# Designing a minibinder for Legionella bile acid beta-glucosidase

Our target sequence, from Legionella bile acid beta-glucosidase: MYSDELFDHTFNECVNEWNNVIVPYYNNFLDYIKNCDPRSPMISRYIEQGWTHYAYLHRNLAEKIYTELKMVEDELSPQQKARYNELVTYMKDSLTDEKQTFNQIVQARKRQLNNPIPMPIFEEQIESNQIFPDNSIYHCISFE

Our starting minibinder: MLSKEEVLRSLDKIERFAKVAINISFNLYEEVLLGDDDDDEEKRRLLSDEKFKKKLEEEFKKD

A model of the two together, with the target as the first chain:
């Protein structure tokens, strides 16, 4: 029943949403958090709103996957089920890695506060890779 | 400008917001999309805007 053409189209739409909406949003938001001045009193509200939007991005993608693929899972071929499980497991595992990465970012900011670095260094230092963990956990999905 | 102590509390709060958002999203993938033999109606309700918003607001207000 579920044709390979329809499955591939829907699957690719989900991958494109991950790659072109969620990943760019997260990477830009994470860069903001790494570079913001934590002493600004407005930062907490902006970051709460940003995490709220991030959760809605995942909810929107999860809703698409549910309505278009999960609800018809009994009609999927074994190969299509395997690709479905691989895609969703990758998305789930990426969130696990993200939790650890974000904890490391917060600990790095706390260390900077406890071992003071002059504010000009904070404002002039652009090499976030040397202070903060790599963003490599959120790579675009590539399925061939 | 926030004091050092206020900044430390702000960083803890920022990390908690991240954990809430990430955990809620993780549960959508694991329980709704990978879960077995659950009530499909309940899964659709968990994805509804109203219930999702309520759960986010409740989790953000916890200490």
């Amino acid at each position: 029943m579920y044709s390979d053409e329809l499955f591939d189209h829907t699957f690719n739409e989900c991958v494109n949403e991950w790659n072109n909406v969620i990943v760019p949003y997260y990477n830009n938001f994470l860069d903001y958090i790494k570079n913001c001045d934590p002493r600004s009193p407005m930062i907490s509200r902006y970051i709460e709103q940003g995490w709220t939007h991030y959760a809605y991005l995942h909810r929107n993608l999860a809703e698409k996957i549910y309505t278009e693929l999960k609800m018809v899972e009994d009609e999927l071929s074994p190969q299509q089920k395997a690709r479905y499980n691989e895609l969703v497991t990758y998305m789930k595992d990426s969130l696990t890695d993200e939790k650890q990465t974000f904890n490391q970012i917060v600990q790095a900011r706390k260390r900077q506060l406890n071992n003071p670095i002059p504010m000009p260094i904070f404002e002039e230092q652009i090499e976030s890779n040397q202070i903060f963990p790599d963003n490599s956990i959120y790579h675009c999905i590539s399925f061939e | 400008m926030l004091s050092k102590e206020e900044v430390l509390r702000s960083l803890d709060k920022i990390e908690r917001f991240a954990k809430v958002a990430i955990n809620i999203s993780f549960n959508l993938y694991e329980e709704v999309l990978l879960g077995d033999d659950d009530d499909d109606e309940e899964k659709r309700r968990l994805l509804s805007d109203e219930k999702f918003k309520k759960k986010l607001e409740e989790e953000f207000k916890k200490d």

Nobody has measured binding here, and every structure and effect we discuss comes from a prediction model.

## Step 1

We begin with three binder changes: Phe17 to Leu, Leu34 to Asp and Phe60 to Tyr. The predicted bond with the target is about as strong as in the parent, our best design so far, so we keep the parent. Asp34 turns a packing contact with the target's Lys92 into a salt bridge, with no net gain. Leu17 and Tyr60 both still touch the target's Glu48.

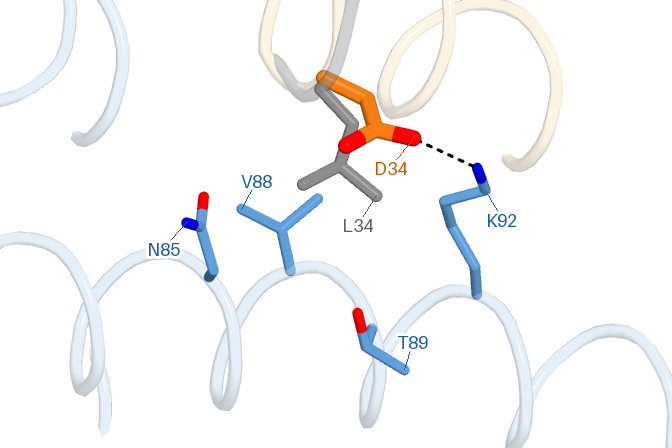
Leu34 to Asp near the target's Val88 and Lys92, with the old side chain gray, the new one orange and the target blue. Only one of the repeated predictions is pictured each time, with dashes for its possible hydrogen bonds; the text goes by what most predictions agree on, which may be fewer bonds.

## Step 2

Next come Met1 to Tyr, Asp49 to Gln and Leu56 to Val. The model says these leave the interface intact, and the parent stays. Uncharged Gln49 gives up the salt bridge to the target's Arg59, and the shorter Val56 hardly reaches the target. Tyr1, like methionine, rests on the target's Arg39. Neither lost interaction seems essential.

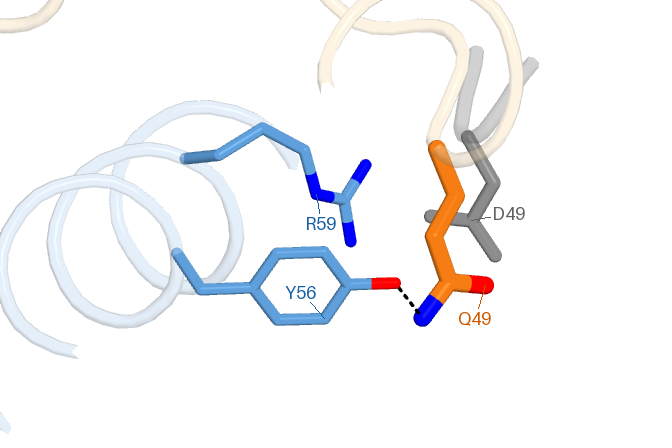
Asp49 to Gln beside the target's Tyr56 and Arg59.

## Step 3

Now take Leu2 to Glu, Tyr29 to Trp and Val32 to Phe. These changes are predicted to hurt binding badly, and we drop them. In the binder's opening loop, Glu2 loses leucine's packing and its backbone hydrogen bond to the target's Arg39. In the first helix, Trp29 loses tyrosine's hydrogen bond to the target's His58, while Phe32 only grazes the target's Tyr66. Any of these could contribute.

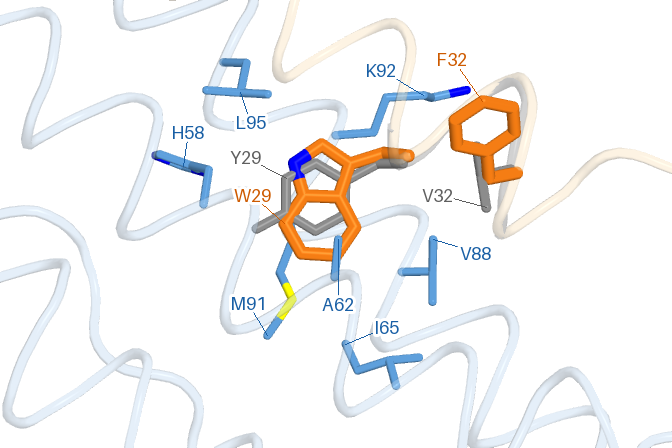
Tyr29 to Trp and Val32 to Phe, with the target's His58, Ile65 and Met91.

## Step 4

With Glu15 to Asp, Leu33 to Met and Lys43 to Glu, predicted binding is about as strong as before, so the parent stands. Asp15, though shorter, still hydrogen-bonds to the target's Asn103. Met33 leaves the target's Ala62, Ile65 and Tyr66, touching Asn85 and Val88. Glu43 removes a positive charge near the target's Lys70 but makes no lasting contact.

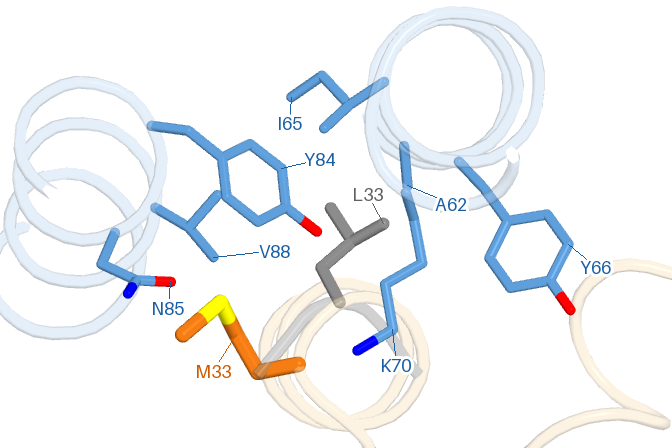
Leu33 to Met among the target's Ile65, Tyr66, Asn85 and Val88.

## Step 5

Here we have Phe17 to Leu, Val32 to Ile and Leu47 to Phe. The model says they strengthen the interface, and all three go into a new parent. Leu17 and Ile32 keep their predecessors' partners. In the binder's second helix, Phe47 lies against the target's Arg59, Ala62, Glu63 and Tyr66, where leucine reached Arg59 through a backbone hydrogen bond. A broad ring may cover those long side chains better, though we cannot single it out.

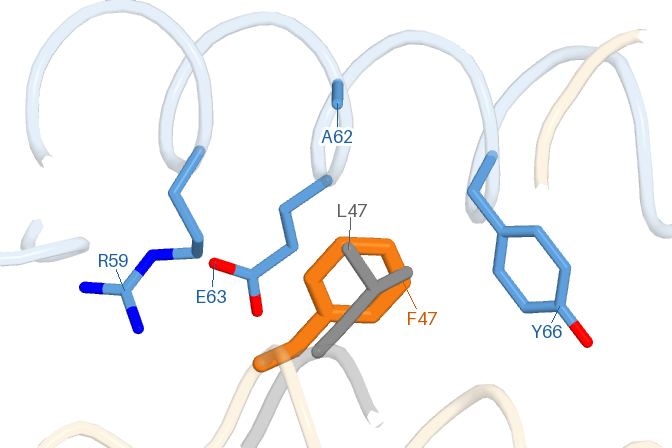
Leu47 to Phe against the target's Arg59, Ala62, Glu63 and Tyr66.

## Step 6

Consider Tyr29 to Phe, Leu34 to Phe and Phe47 to Leu. Together they are expected to hurt binding severely, so none is kept. Lacking a hydroxyl, Phe29 cannot hydrogen-bond to the target's His58. Leu47 lets go of the target's Ala62 and Tyr66, and the bulkier Phe34 adds a contact with the target's Thr89. The cost may lie in the combination.

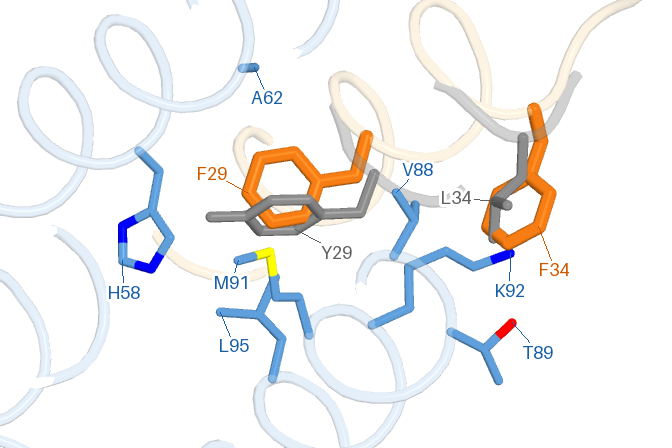
Tyr29 to Phe and Leu34 to Phe, with the target's His58, Thr89 and Lys92.

## Step 7

In the variant with Ile14 to Gln, Leu33 to Ile and Phe47 to Leu, the modelled bond roughly matches the parent's, and we keep the parent. Gln14 still touches the target's Ile47, and Ile33 holds on to the target's nonpolar Ala62, Ile65 and Val88. Notice that Leu47 is tolerated this time, so losing that ring is unlikely to explain step 6 alone.

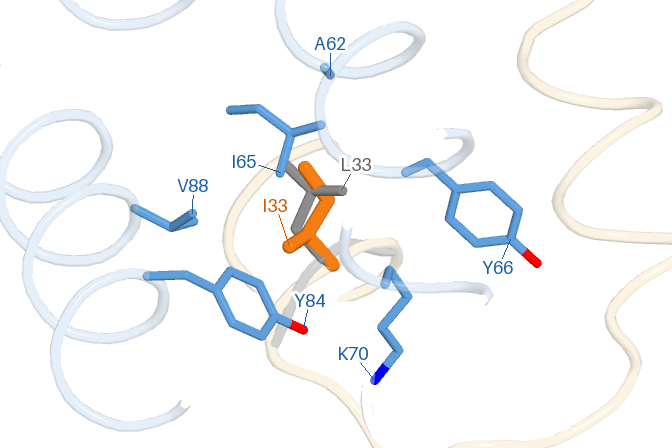
Leu33 to Ile among the target's Ala62, Ile65, Tyr84 and Val88.

## Step 8

Now Gly35 to Ile and Leu46 to Ala. The model says this pair weakens the interface, and we set it aside. Gly35, in the loop after the binder's first helix, makes a backbone hydrogen bond to the target's Lys70, and isoleucine loses it. Perhaps that turn needs glycine's flexibility. Ala46 also loses a backbone bond, to the target's Arg59, but that one disappeared harmlessly in step 7.

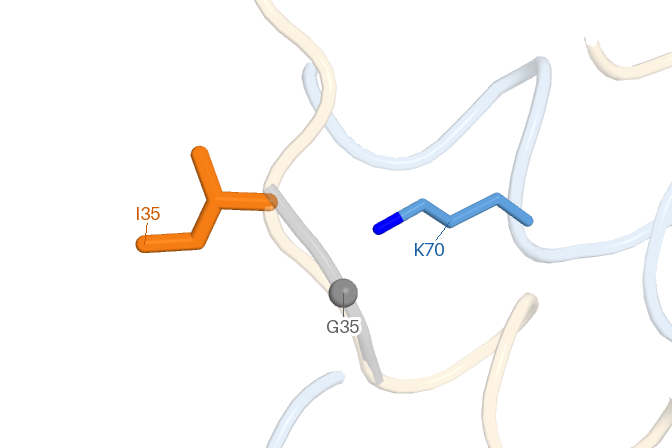
Gly35 to Ile near the target's Lys70, with the old binder laid onto the new pose.

## Step 9

The changes Phe26 to Tyr, Tyr29 to Phe and Ile32 to Ser are predicted to be roughly neutral, and the parent remains. Tyr26 keeps the packing on the target's Lys92 and Leu95, while little Ser32 only brushes the target's Tyr66. Phe29 again loses the hydrogen bond to the target's His58, so that bond seems dispensable here. The contacts don't explain why step 6 differs so much.

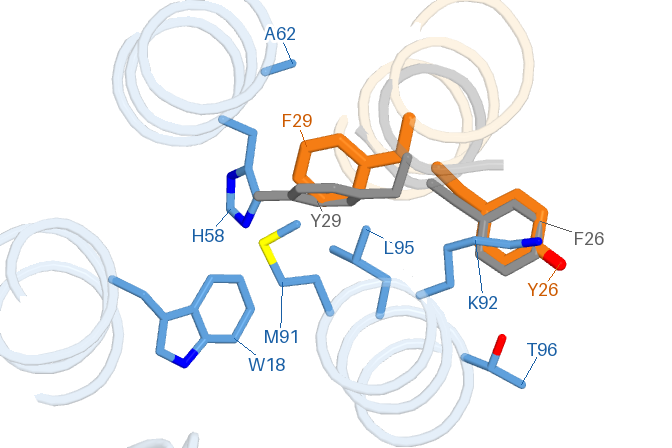
Tyr29 to Phe and Phe26 to Tyr, with the target's His58, Lys92 and Leu95.

## Step 10

With Asn23 to Asp and Tyr29 to Val, the predicted bond is weaker than in the parent, so we discard both. Asp23 turns a hydrogen bond with the target's Lys99 into a salt bridge. Val29, however, reaches only the target's Met91 and Lys92, abandoning His58, Val88 and Leu95. Since phenylalanine can be tolerated here, the missing ring probably matters more than the missing hydroxyl.

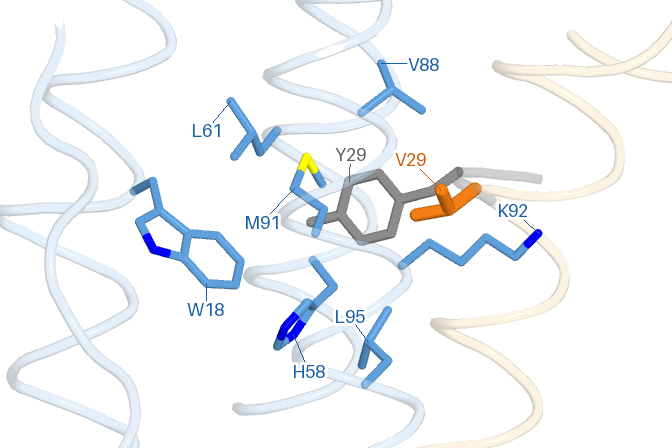
Tyr29 to Val among the target's His58, Val88, Met91 and Leu95.

## Step 11

Next are Asp37 to Lys, Phe52 to Ile and Leu56 to Met. The model says they strengthen the interface, and we carry all three forward. Asp37 had no stable partner, whereas Lys37 reaches from its loop to the target's Glu73 and hydrogen-bonds to the backbone of the target's Met71. In the binder's third helix, Ile52 stays on the target's Tyr56 and Arg59, and flexible Met56 reaches the target's Trp51. The binder's Glu57 also gains a salt bridge to the target's Arg45. Several of these may share the credit.

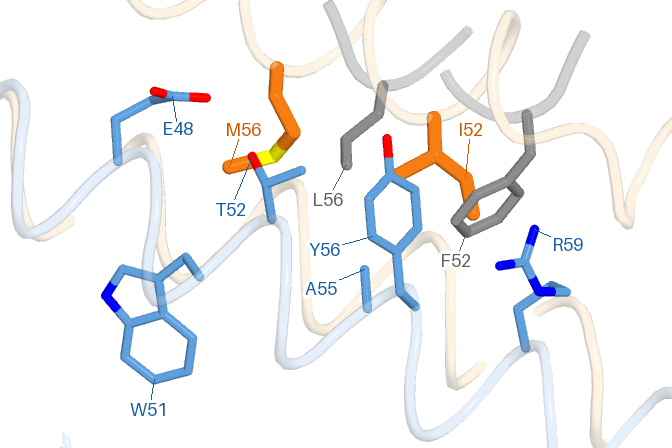
Phe52 to Ile and Leu56 to Met, with the target's Trp51, Thr52, Tyr56 and Arg59.

## Step 12

Phe26 to Glu and Phe60 to Ala are predicted to hurt binding, and we keep the parent. Glu26 looks attractive, with salt bridges to the target's Lys92 and Lys99 and a hydrogen bond to its Thr96. But Ala60 loses the target's Ser44 and Arg45. Charged groups pay a price for leaving water, so the new pairs may not make up for two missing rings.

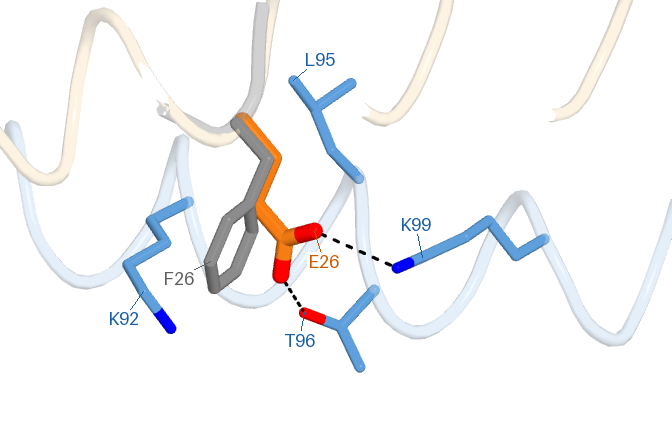
Phe26 to Glu among the target's Lys92, Leu95, Thr96 and Lys99.

## Step 13

In the variant with Tyr29 to Trp, Met56 to Phe and Phe60 to Trp, the computed bond is weaker, and we drop it. All three larger side chains keep their packing partners. Yet Trp29 again lacks the hydrogen bond to the target's His58, and the binder's Glu57 loses its salt bridge to the target's Arg45. Both Trp29 variants fare poorly, which suggests an awkward fit without isolating it.

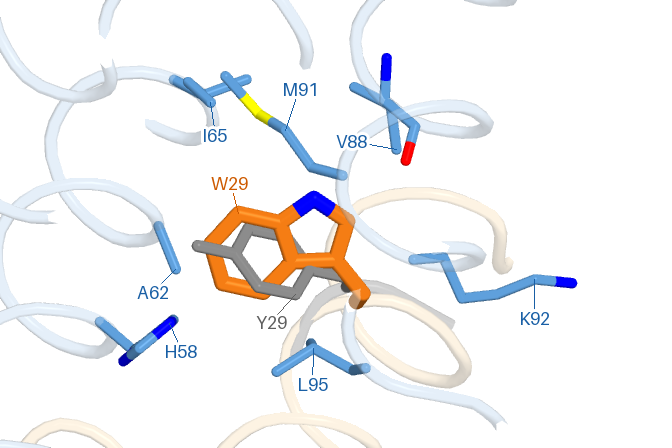
Tyr29 to Trp among the target's His58, Ala62, Val88 and Met91.

## Step 14

Now Lys4 to Thr, Leu17 to Gln and Phe26 to Val. The model says the interface holds about as well, so the parent stays. Thr4 loses the target's Leu113 and Asn114, and Val26 keeps only the target's Leu95. Gln17 adds hydrogen bonds to the target's Ser44 and the backbone of its Glu48. Gains may offset losses, or these positions may simply be forgiving.

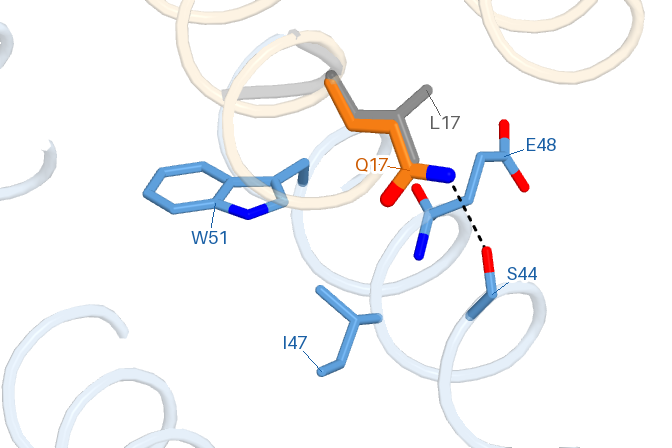
Leu17 to Gln beside the target's Ser44, Glu48 and Trp51.

## Step 15

The changes Leu17 to Ile and Lys53 to Arg are expected to be about neutral, and we pass them over. Ile17 adds the target's Trp51 to its contact with Glu48, so position 17 again looks tolerant. Arg53 keeps lysine's charge and, like it, scarcely meets the target's Tyr56.

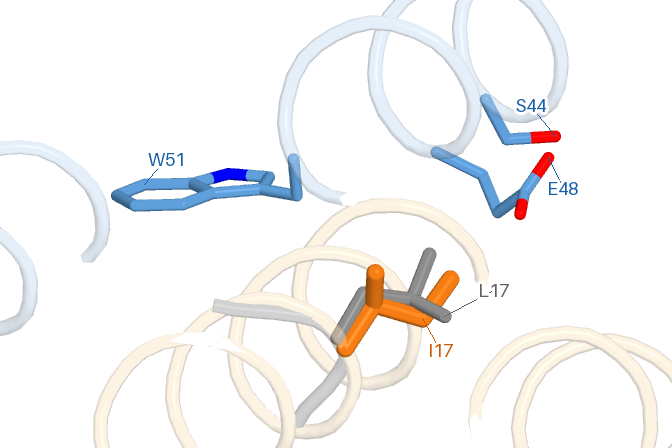
Leu17 to Ile beside the target's Ser44, Glu48 and Trp51.

## Step 16

With Val7 to Ala and Glu31 to Phe, the predicted bond is stronger, and both join the parent. The smaller Ala7 keeps the target's Arg39 and Leu113 but releases its Pro38, which the binder's Leu11 now touches. Glu31 had no regular partner, whereas Phe31 lays a ring against the target's Tyr66. The binder's Ile32 moves off that tyrosine toward the target's Ala62, Ile65 and Val88. Either end of the helix could be fitting better.

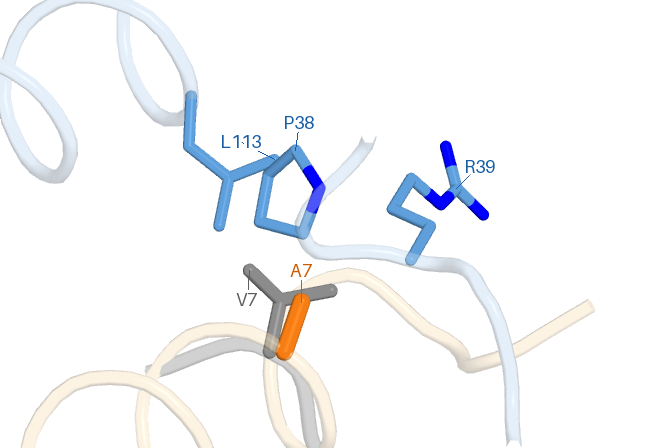
Val7 to Ala near the target's Pro38, Arg39 and Leu113.

## Step 17

Take Leu2 to Trp and Ile32 to Gln. The model says they weaken the interface, so we keep neither. Trp2 loses the target's Ser40 and one of two hydrogen bonds to its Arg39. Polar Gln32 leaves the largely nonpolar patch that isoleucine now covers. Serine was tolerated here in step 9, so this position may matter more since the repacking in step 16.

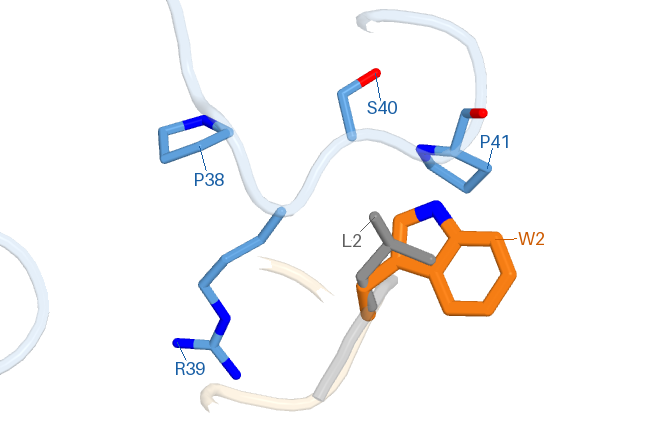
Leu2 to Trp against the target's Pro38, Arg39, Ser40 and Pro41.

## Step 18

Ile14 to Phe and Phe47 to Ala are predicted to hurt binding greatly, and we reject them. Phe14 reaches the target's own Phe29, Leu30 and Ile33, but the nearby binder residues Leu11, Glu15 and Ile22 each lose a partner. The big ring may be displacing its helix. Meanwhile, Ala47 gives up the packing on the target's Arg59, Ala62 and Glu63, so the blame could be shared.

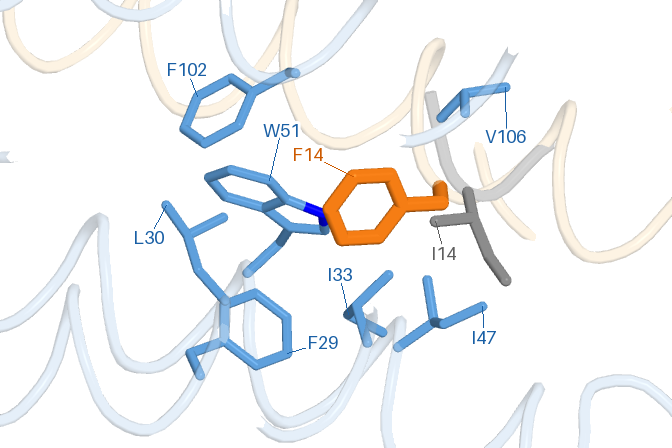
Ile14 to Phe among the target's Phe29, Leu30, Ile33, Ile47 and Trp51.

## What the target wants

Our best design comes from step 16, and it is predicted to bind far better than the start, with a confidently modelled interface. It carries the changes from steps 5, 11 and 16: MLSKEEALRSLDKIERLAKVAINISFNLYEFILLGDKDDDEEKRRLFSDEKIKKKMEEEFKKD

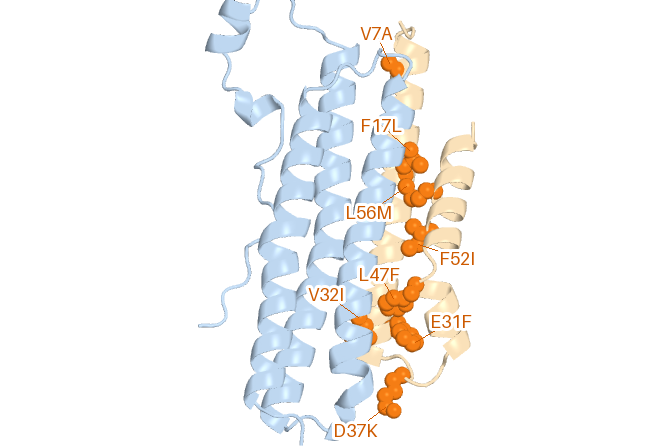
The final complex, with the target pale blue, the binder pale orange and side chains that differ from the start as orange spheres.

So what do the predictions favor? They favor a long first helix with a nonpolar face. The binder's Ile14, Ala18, Ala21 and Ile22 cover the target's Ile47, Trp51, Leu95 and Phe102. Binder position 29 suits tyrosine, or sometimes phenylalanine, against the target's His58 and Met91. Nearby, the model likes a ring at 31 on the target's Tyr66 and isoleucine at 32 against its Ile65 and Val88.

Around that core, the favored binder has leucine at 2 on the target's Arg39 loop, a small residue at 7, glycine at 35 and lysine at 37. Its other helices offer Phe47, Ile52, Met56 and Phe60, while position 17 accepts several kinds of side chain.

The predictions discourage tryptophan or valine at binder position 29, phenylalanine at 14, glutamate or tryptophan at 2, isoleucine at 35, and alanine at 47 or 60. Each came with other changes, so treat these as cautions. And extra contacts or salt bridges do not guarantee better predicted binding, especially when packing is lost elsewhere.